Point mutations in a minibinder against molybdopterin molybdotransferase

The target is a Paracoccaceae protein annotated as a molybdopterin molybdotransferase, and the sequence used here may be just one domain of it. The binding site consists mostly of loops, with some helical residues, and combines aromatic and small side chains with several lysines and arginines.

Target sequence: MQFDNILIVDWSGGNDRGKSPKKDAIWSTLIDGSTPVKPIYHRNRQVVEAYLHALCTEILAKNQTLLAGFDFPFGYPGTFAAQITGSENPLALWDHYAAHLTDTPTQNNRFALANQLNQLFPGIGPFWFNATKQTLPHLPHKGTARTNHGLPEKRLSETMAKGAFTCWQLGGAGAVGSQAITGMASLSRLRAAFPTQIAVWPFAPLTKPITLVEVWPSLYAPEIRAAQHLDEIKDAAQTRITAQIIAAAQSGGTLATHLAAPPAIAQKTEGWILGLPCPIHLGKNT

Starting minibinder, 93 residues: SSETFEEQFVDLLQDFDQENGVDVSVDGLEEVDPNTEEPVKVYPKERNGKDVMGVGVYYENPDGDRVRTELSIPTKEYAEKFAEKFKELAAAN

A model of the two together, with the target as the first chain:
Amino acid sequence: MQFDNILIVDWSGGNDRGKSPKKDAIWSTLIDGSTPVKPIYHRNRQVVEAYLHALCTEILAKNQTLLAGFDFPFGYPGTFAAQITGSENPLALWDHYAAHLTDTPTQNNRFALANQLNQLFPGIGPFWFNATKQTLPHLPHKGTARTNHGLPEKRLSETMAKGAFTCWQLGGAGAVGSQAITGMASLSRLRAAFPTQIAVWPFAPLTKPITLVEVWPSLYAPEIRAAQHLDEIKDAAQTRITAQIIAAAQSGGTLATHLAAPPAIAQKTEGWILGLPCPIHLGKNT
Amino acid sequence: SSETFEEQFVDLLQDFDQENGVDVSVDGLEEVDPNTEEPVKVYPKERNGKDVMGVGVYYENPDGDRVRTELSIPTKEYAEKFAEKFKELAAAN
């Protein structure tokens, strides 16, 4: 499949912190053939959801296609999603999050929700890092307090993406757990707005005009460091450079290889990071 | 274009794991006494029934609180190597 538009979004799981660009804010870069390629700041998830809705509407009206990449886990290891939803479809968990997560600029219940979800498993866990001042009896501050919950620590993709953090860590340096909960809820609402036009890679065949993929810009950290402009915010550079790498792979005829079917566990349950097992390269010929 | 110390620490973790092919795990975070002067401590610990090395790193988070992040690193050699890199990062800031 050829994509007319390539979007990379650097997600944030935290609360709105003001008006100025910040490293924990949401950035996106769209490559649509126009120049210059310029990252866009979104102050919170509500702003980026409105942007995504408008972008999808415009692209569909033009009879064009979109690849949209997001830097959070699209799934969980083991039986987590199935035990919560009663469904073998991992996207049912995205819909569960959308139904149970309160997510406004000033209110978010993700830690209370994670505490409730942990109760459905034995022992303590799998989620950890209660960032609130309240004691949550099933959501520990320390990951070492988790015991006997019966779920794997890492997805297969995380064992291959060296340095990737697990989906269970909700806060602290490098955490992606809050990004996954909030991001899945946001993308569930987007899927509901476009119910016949969105495929989520790798859970579904790429037969729809809009494809959502999981990315991890740290696969390209040397390229990003080398190409970051003077005074460019790192998160903005991450979206720009990752989008350019994927667009170059498409022009070079290699993107389809990277989108080829990943391991069965990824397709069935865990999701997958685009660029594994080998990172996409900036198209240098030998 | 200044990066926060936390962001630099995350970059260090990811680069270290990628360069050395080891799994560094983040096990917890807690607020600590603001007078804690040590940047990093290395000690033996157990994680999920396995003997590993603990690495406690100390820094100020973006809210100005002094925090300790606890890592697990598979071997003493890599734990000490990481601790030296963290000391260099802390000294540069």

The binder uses mainly its first helix and first strand. The helix lies against target Gly163, Phe165 and Ala173, while the strand hydrogen bonds to the backbone of target Gly143. All structures and changes in binding here come from prediction, not from experiment. Each mutant is compared with the template, meaning the best design up to that point.

1. Binder Glu3 to Phe is predicted to be deleterious. In the template, this loop glutamate forms a salt bridge with target Lys234, and the mutant cannot be placed reliably on the target. A phenyl ring has no charge to pair with the lysine, which probably accounts for the loss.

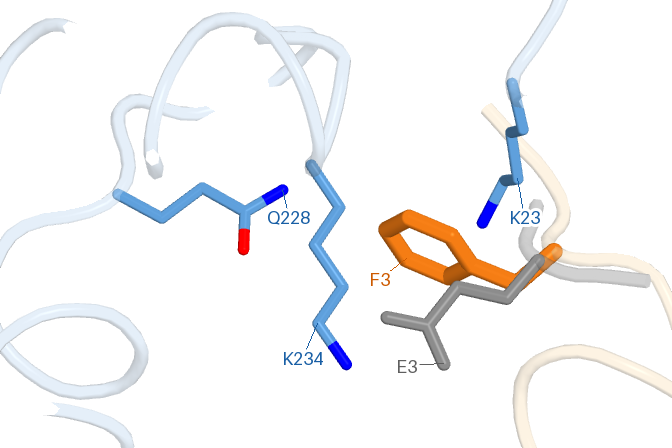
Glu3 to Phe, laid onto the template's pose, with the old side chain in gray, the new one in orange, and target Lys23, Gln228 and Lys234 in blue. Here and below, any dashes link polar atoms that lie close in one sampled model; the discussion ignores those that don't recur across predictions.

2. Binder Glu3 to Lys is predicted to destabilize the complex. Again the binding mode is uncertain, but the mutation would put a positive charge beside target Lys234. Since an uncharged and a basic replacement both fare worse, the acid itself seems to matter, and Glu3 stays.

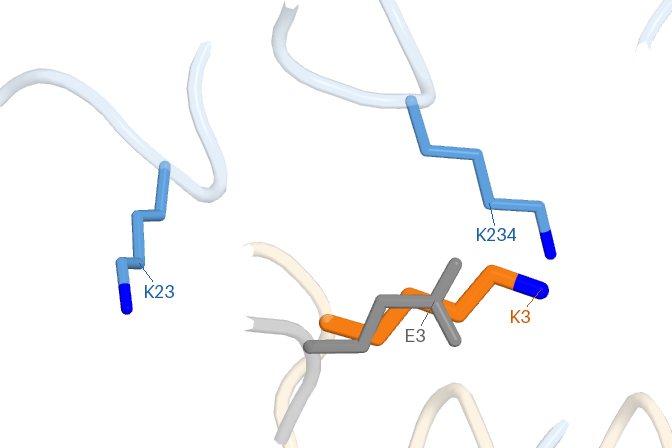
Glu3 to Lys, shown with target Lys23 and Lys234.

3. Binder Leu29 to Met is predicted to be neutral. The leucine, on the first strand, rests against target Phe129. Methionine keeps that contact and also reaches target Gly172, while binder Asp17 loses touch with target Lys162. One hydrophobic side chain apparently serves about as well as the other, so the template is unchanged.

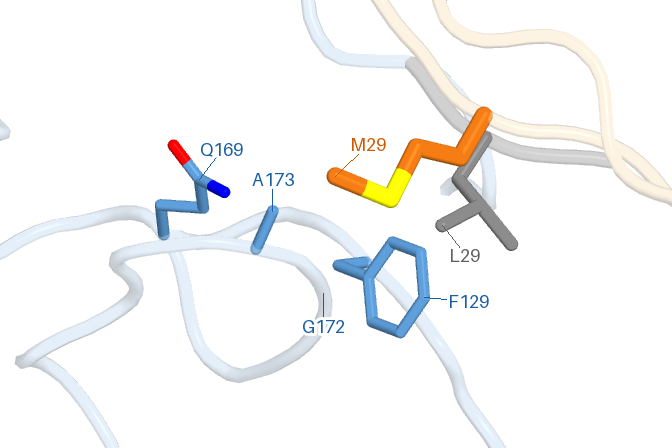
Leu29 to Met, with target Phe129, Gln169, Gly172 and Ala173.

4. Binder Leu29 to Glu is predicted to be beneficial. Glutamate lies against target Phe129 as leucine does, and binder Asp17 again loses its contact with target Lys162, so the contacts do not explain the gain. An extra negative charge may simply suit a site with so many basic residues. This mutant becomes the template.

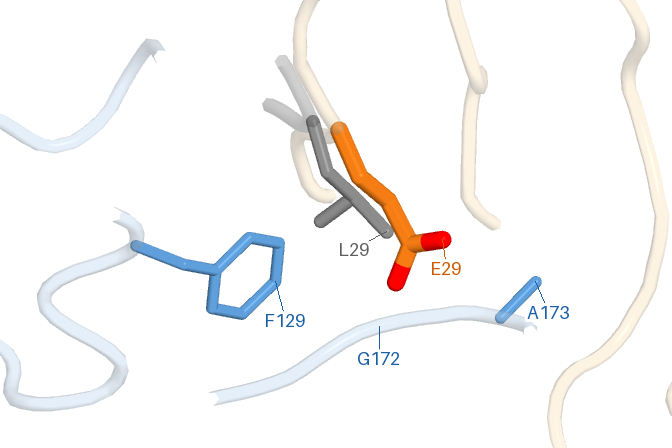
Leu29 to Glu, with target Phe129, Gly172 and Ala173.

5. Binder Asp27 to Tyr is predicted to destabilize the complex severely. Asp27 makes the strand's backbone hydrogen bond to target Gly143 and sits against target Thr144, whereas the mutant has no dependable bound structure. Tyrosine could in principle make the same backbone bond, so its bulk or the lost charge is the likelier cause.

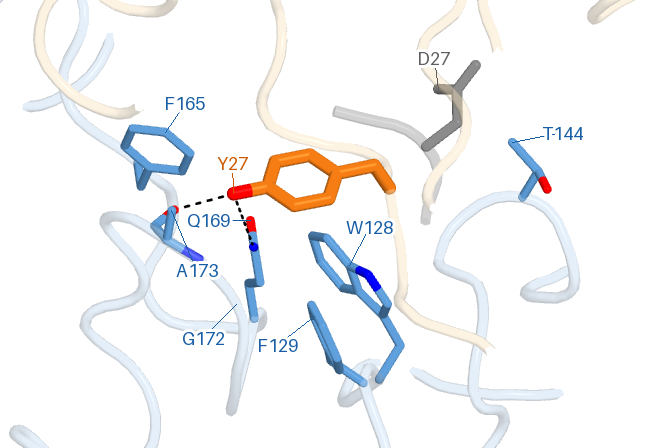
Asp27 to Tyr, with target residues including Trp128, Phe129, Thr144 and Phe165.

6. Binder Val22 to Ile is predicted to stabilize the complex. This loop valine has no consistent contact with the target, and isoleucine only grazes target Lys162. The helix gains more: binder Val10 meets target Phe165, binder Gln14 hydrogen bonds to the backbone of target Gly163, and binder Asp17 regains target Lys162. The larger side chain may act indirectly by helping to seat the helix. Ile22 is carried forward.

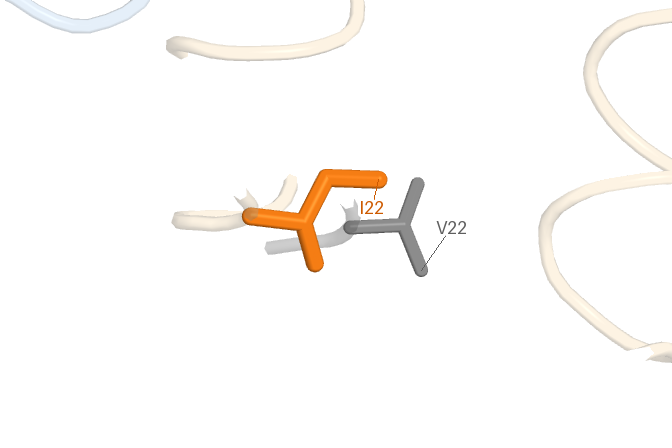
Val22 to Ile, with no target residue near enough to be drawn.

7. For binder Glu30 to His, the effect is predicted to be strongly deleterious. In the current template, Glu30 lies alongside target Lys142 and forms a salt bridge with it. No convincing complex emerges with histidine, which is mostly uncharged at neutral pH and presumably cannot replace that ion pair.

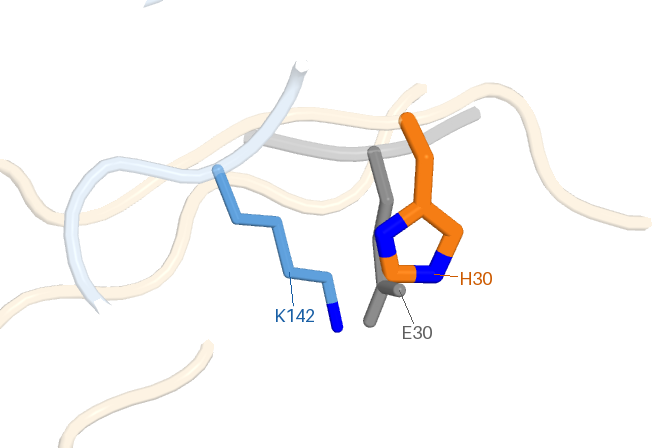
Glu30 to His, shown with target Lys142.

8. Binder Glu29 to Lys is predicted to be highly deleterious. Glu29 contacts target Phe129, but the mutant's position on the target is unresolved. At this position, glutamate ranks above leucine and methionine, and lysine falls far below glutamate. All four offer aliphatic carbons to an aromatic ring, which suggests that charge makes the difference.

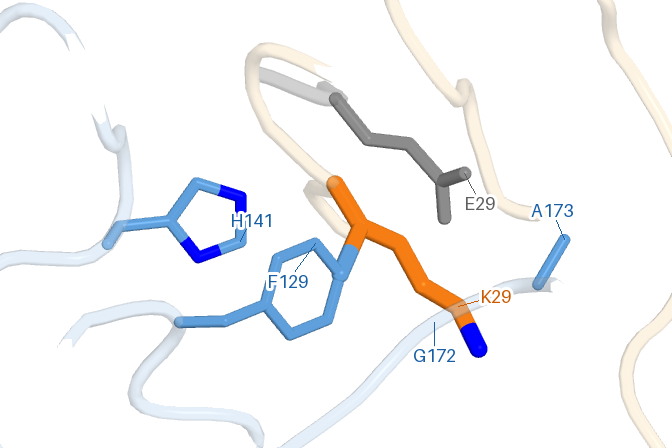
Glu29 to Lys, with target Phe129, His141, Gly172 and Ala173.

9. Together, binder Asp15 to Glu and Val26 to Tyr are predicted to be neutral. Glu15 preserves the helix's salt bridge to target Arg225. Tyr26 keeps valine's contacts with target Trp128 and Phe165, and adds one with target Gln169 and a hydrogen bond to the backbone of target Ala173. Meanwhile, binder Val10 loses target Phe165. The mutations may each do little or may cancel out, and neither is kept.

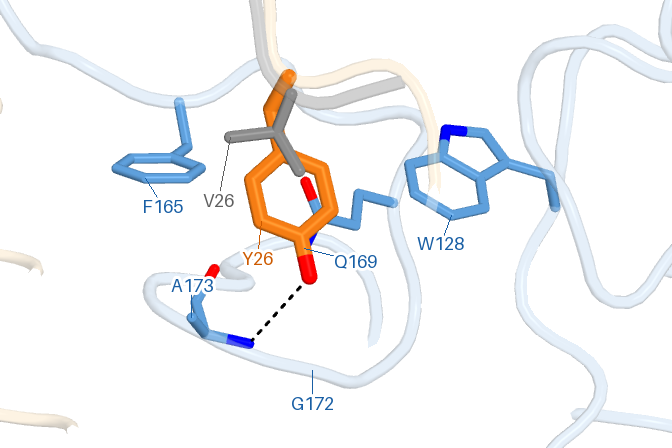
Val26 to Tyr, with target Trp128, Phe165, Gln169, Gly172 and Ala173.

10. Binder Gln18 to Lys is predicted to destabilize the complex greatly. This helix glutamine leans on target Lys162 and hydrogen bonds to its backbone. The mutant's modelled structure is too uncertain to read, but trading that amide for a positive charge next to a lysine is a plausible cause.

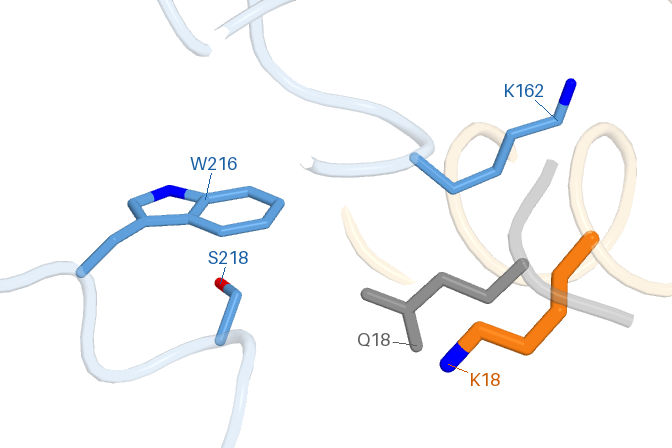
Gln18 to Lys, with target Lys162, Trp216 and Ser218.

11. Changing binder Asp17 to Glu is predicted to be strongly deleterious. Aspartate fits against target Lys162 and Gly163, while the glutamate mutant finds no well-defined placement. The charge is the same, so the extra methylene may be too much where the helix meets this target loop.

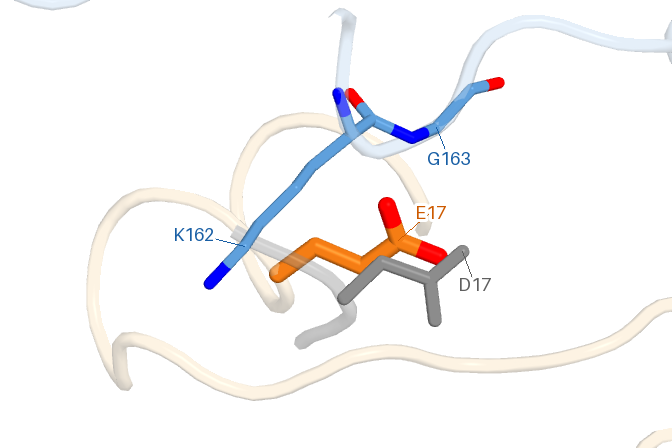
Asp17 to Glu, with target Lys162 and Gly163.

12. Binder Pro62 to Tyr is predicted to be beneficial. The proline sits in a loop outside the main binding elements and makes no lasting contact. Tyrosine reaches target Lys22 and Asp24 and hydrogen bonds to the latter. The gain probably comes from extending the interface to another target loop, which suits a long side chain with a ring and a polar tip. Tyr62 joins the template.

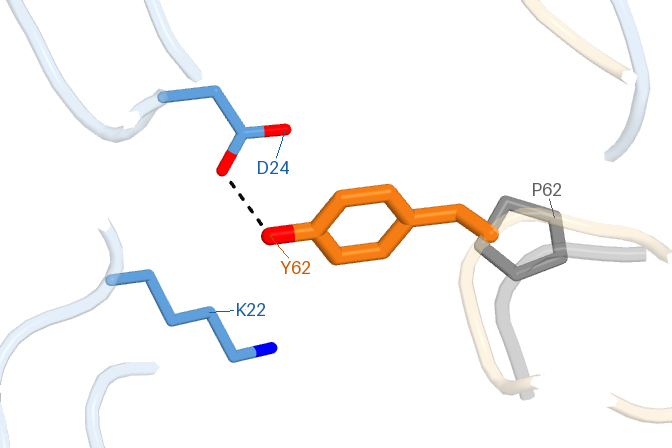
Pro62 to Tyr, with target Lys22 and Asp24.

13. Binder Gly28 to Arg is predicted to destabilize the complex sharply. The glycine only brushes target Trp128 and Lys142. Arginine makes fuller contact with that lysine but brings two positive charges close together, and binder Tyr62 loses its contact with target Lys22. Repulsion is the likely problem, although size may contribute.

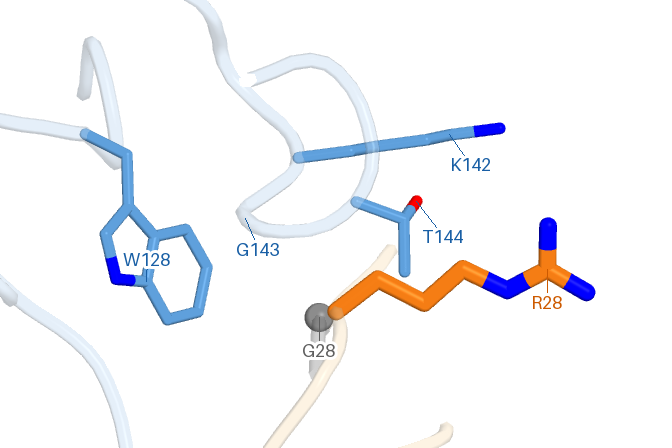
Gly28 to Arg, with target Trp128, Lys142, Gly143 and Thr144.

14. Binder Ser25 to Tyr is predicted to stabilize the complex. Serine has no regular partner on the target, whereas tyrosine extends from the first strand to target Glu153, Lys154 and Thr166. In addition, binder Arg47 on the second strand gains a salt bridge to target Glu153, and binder Gln14 contacts target Trp216. The ring seems to fill space that serine leaves empty, and the mutation is kept.

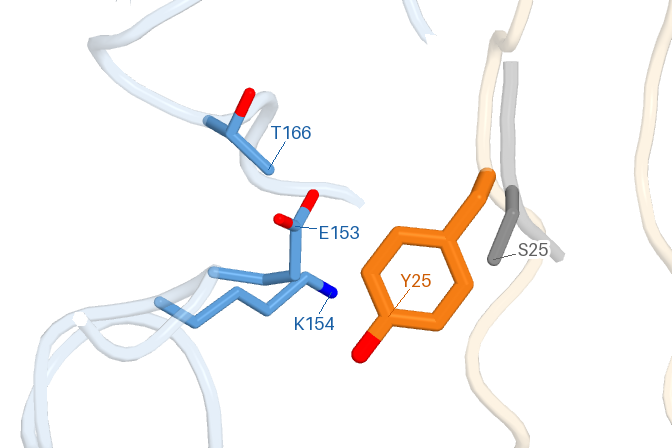
Ser25 to Tyr, with target Glu153, Lys154 and Thr166.

15. The combination of binder Leu13 to Met and Gly28 to Ala is predicted to be beneficial. Met13 retains leucine's contact with target Phe165, and Ala28 settles against target Lys142 without the charge that arginine brings. Binder Glu29 picks up target Gly172, while binder Gln14 and Val26 lose target Trp216 and Phe165, respectively. Methionine may adapt better to the aromatic ring, and alanine may stiffen the strand, but neither is tested alone, so the credit cannot be divided. Both are kept.

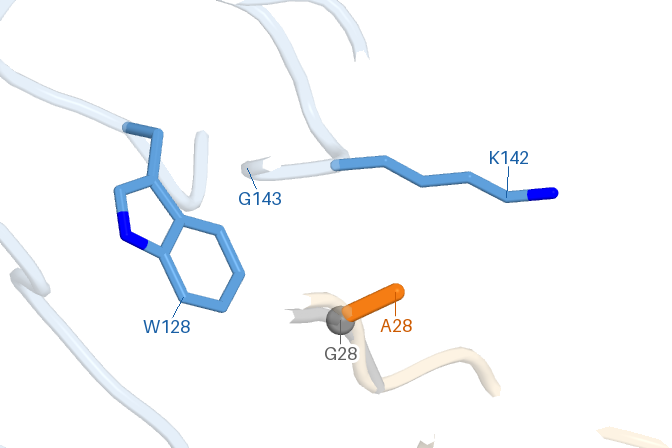
Gly28 to Ala, with target Trp128, Lys142 and Gly143.

This last mutant is the best of the series. Relative to the start, it carries Leu13 to Met, Val22 to Ile, Ser25 to Tyr, Gly28 to Ala, Leu29 to Glu and Pro62 to Tyr. It is predicted to form a far more stable complex, and its interface is modelled with confidence.

Final sequence: SSETFEEQFVDLMQDFDQENGIDVYVDAEEEVDPNTEEPVKVYPKERNGKDVMGVGVYYENYDGDRVRTELSIPTKEYAEKFAEKFKELAAAN

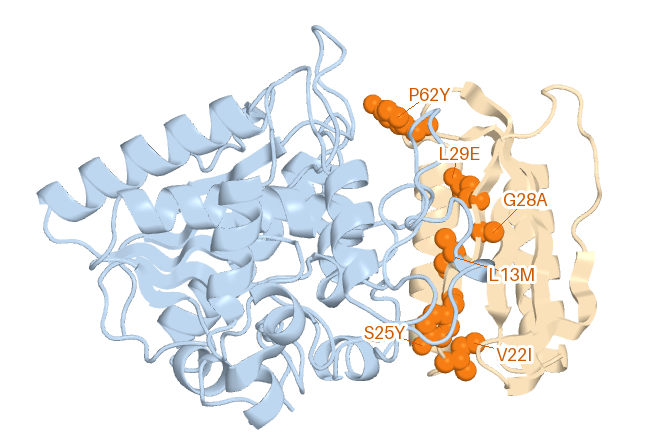
The final complex, with the target in pale blue, the binder in pale orange and the side chains that differ from the start as orange spheres.

Overall, the predictions favor a binder that meets this target's basic residues with acids. Binder Glu3 and Asp11 pair with target Lys234, binder Asp15 with target Arg225, binder Asp23 with target Lys154 and Lys162, and binder Glu30 with target Lys142. Glutamate is also preferred at binder position 29, even without a salt bridge. Nonpolar side chains at binder positions 9, 10, 13 and 26 cover the patch formed by target Trp128, Phe165, Ala173 and Gly174.

Along the target loops, the predictions favor keeping the binder's short Asp17 and Asp27 and the amide of Gln18, with a small residue at position 28 and isoleucine at 22. Tyrosines are favored at binder positions 25 and 62, where they reach additional target surface. The changes to avoid are a positive charge at binder position 3, 18, 28 or 29, loss of the acid at 3 or 30, a longer side chain at 17, and a bulky ring at 27.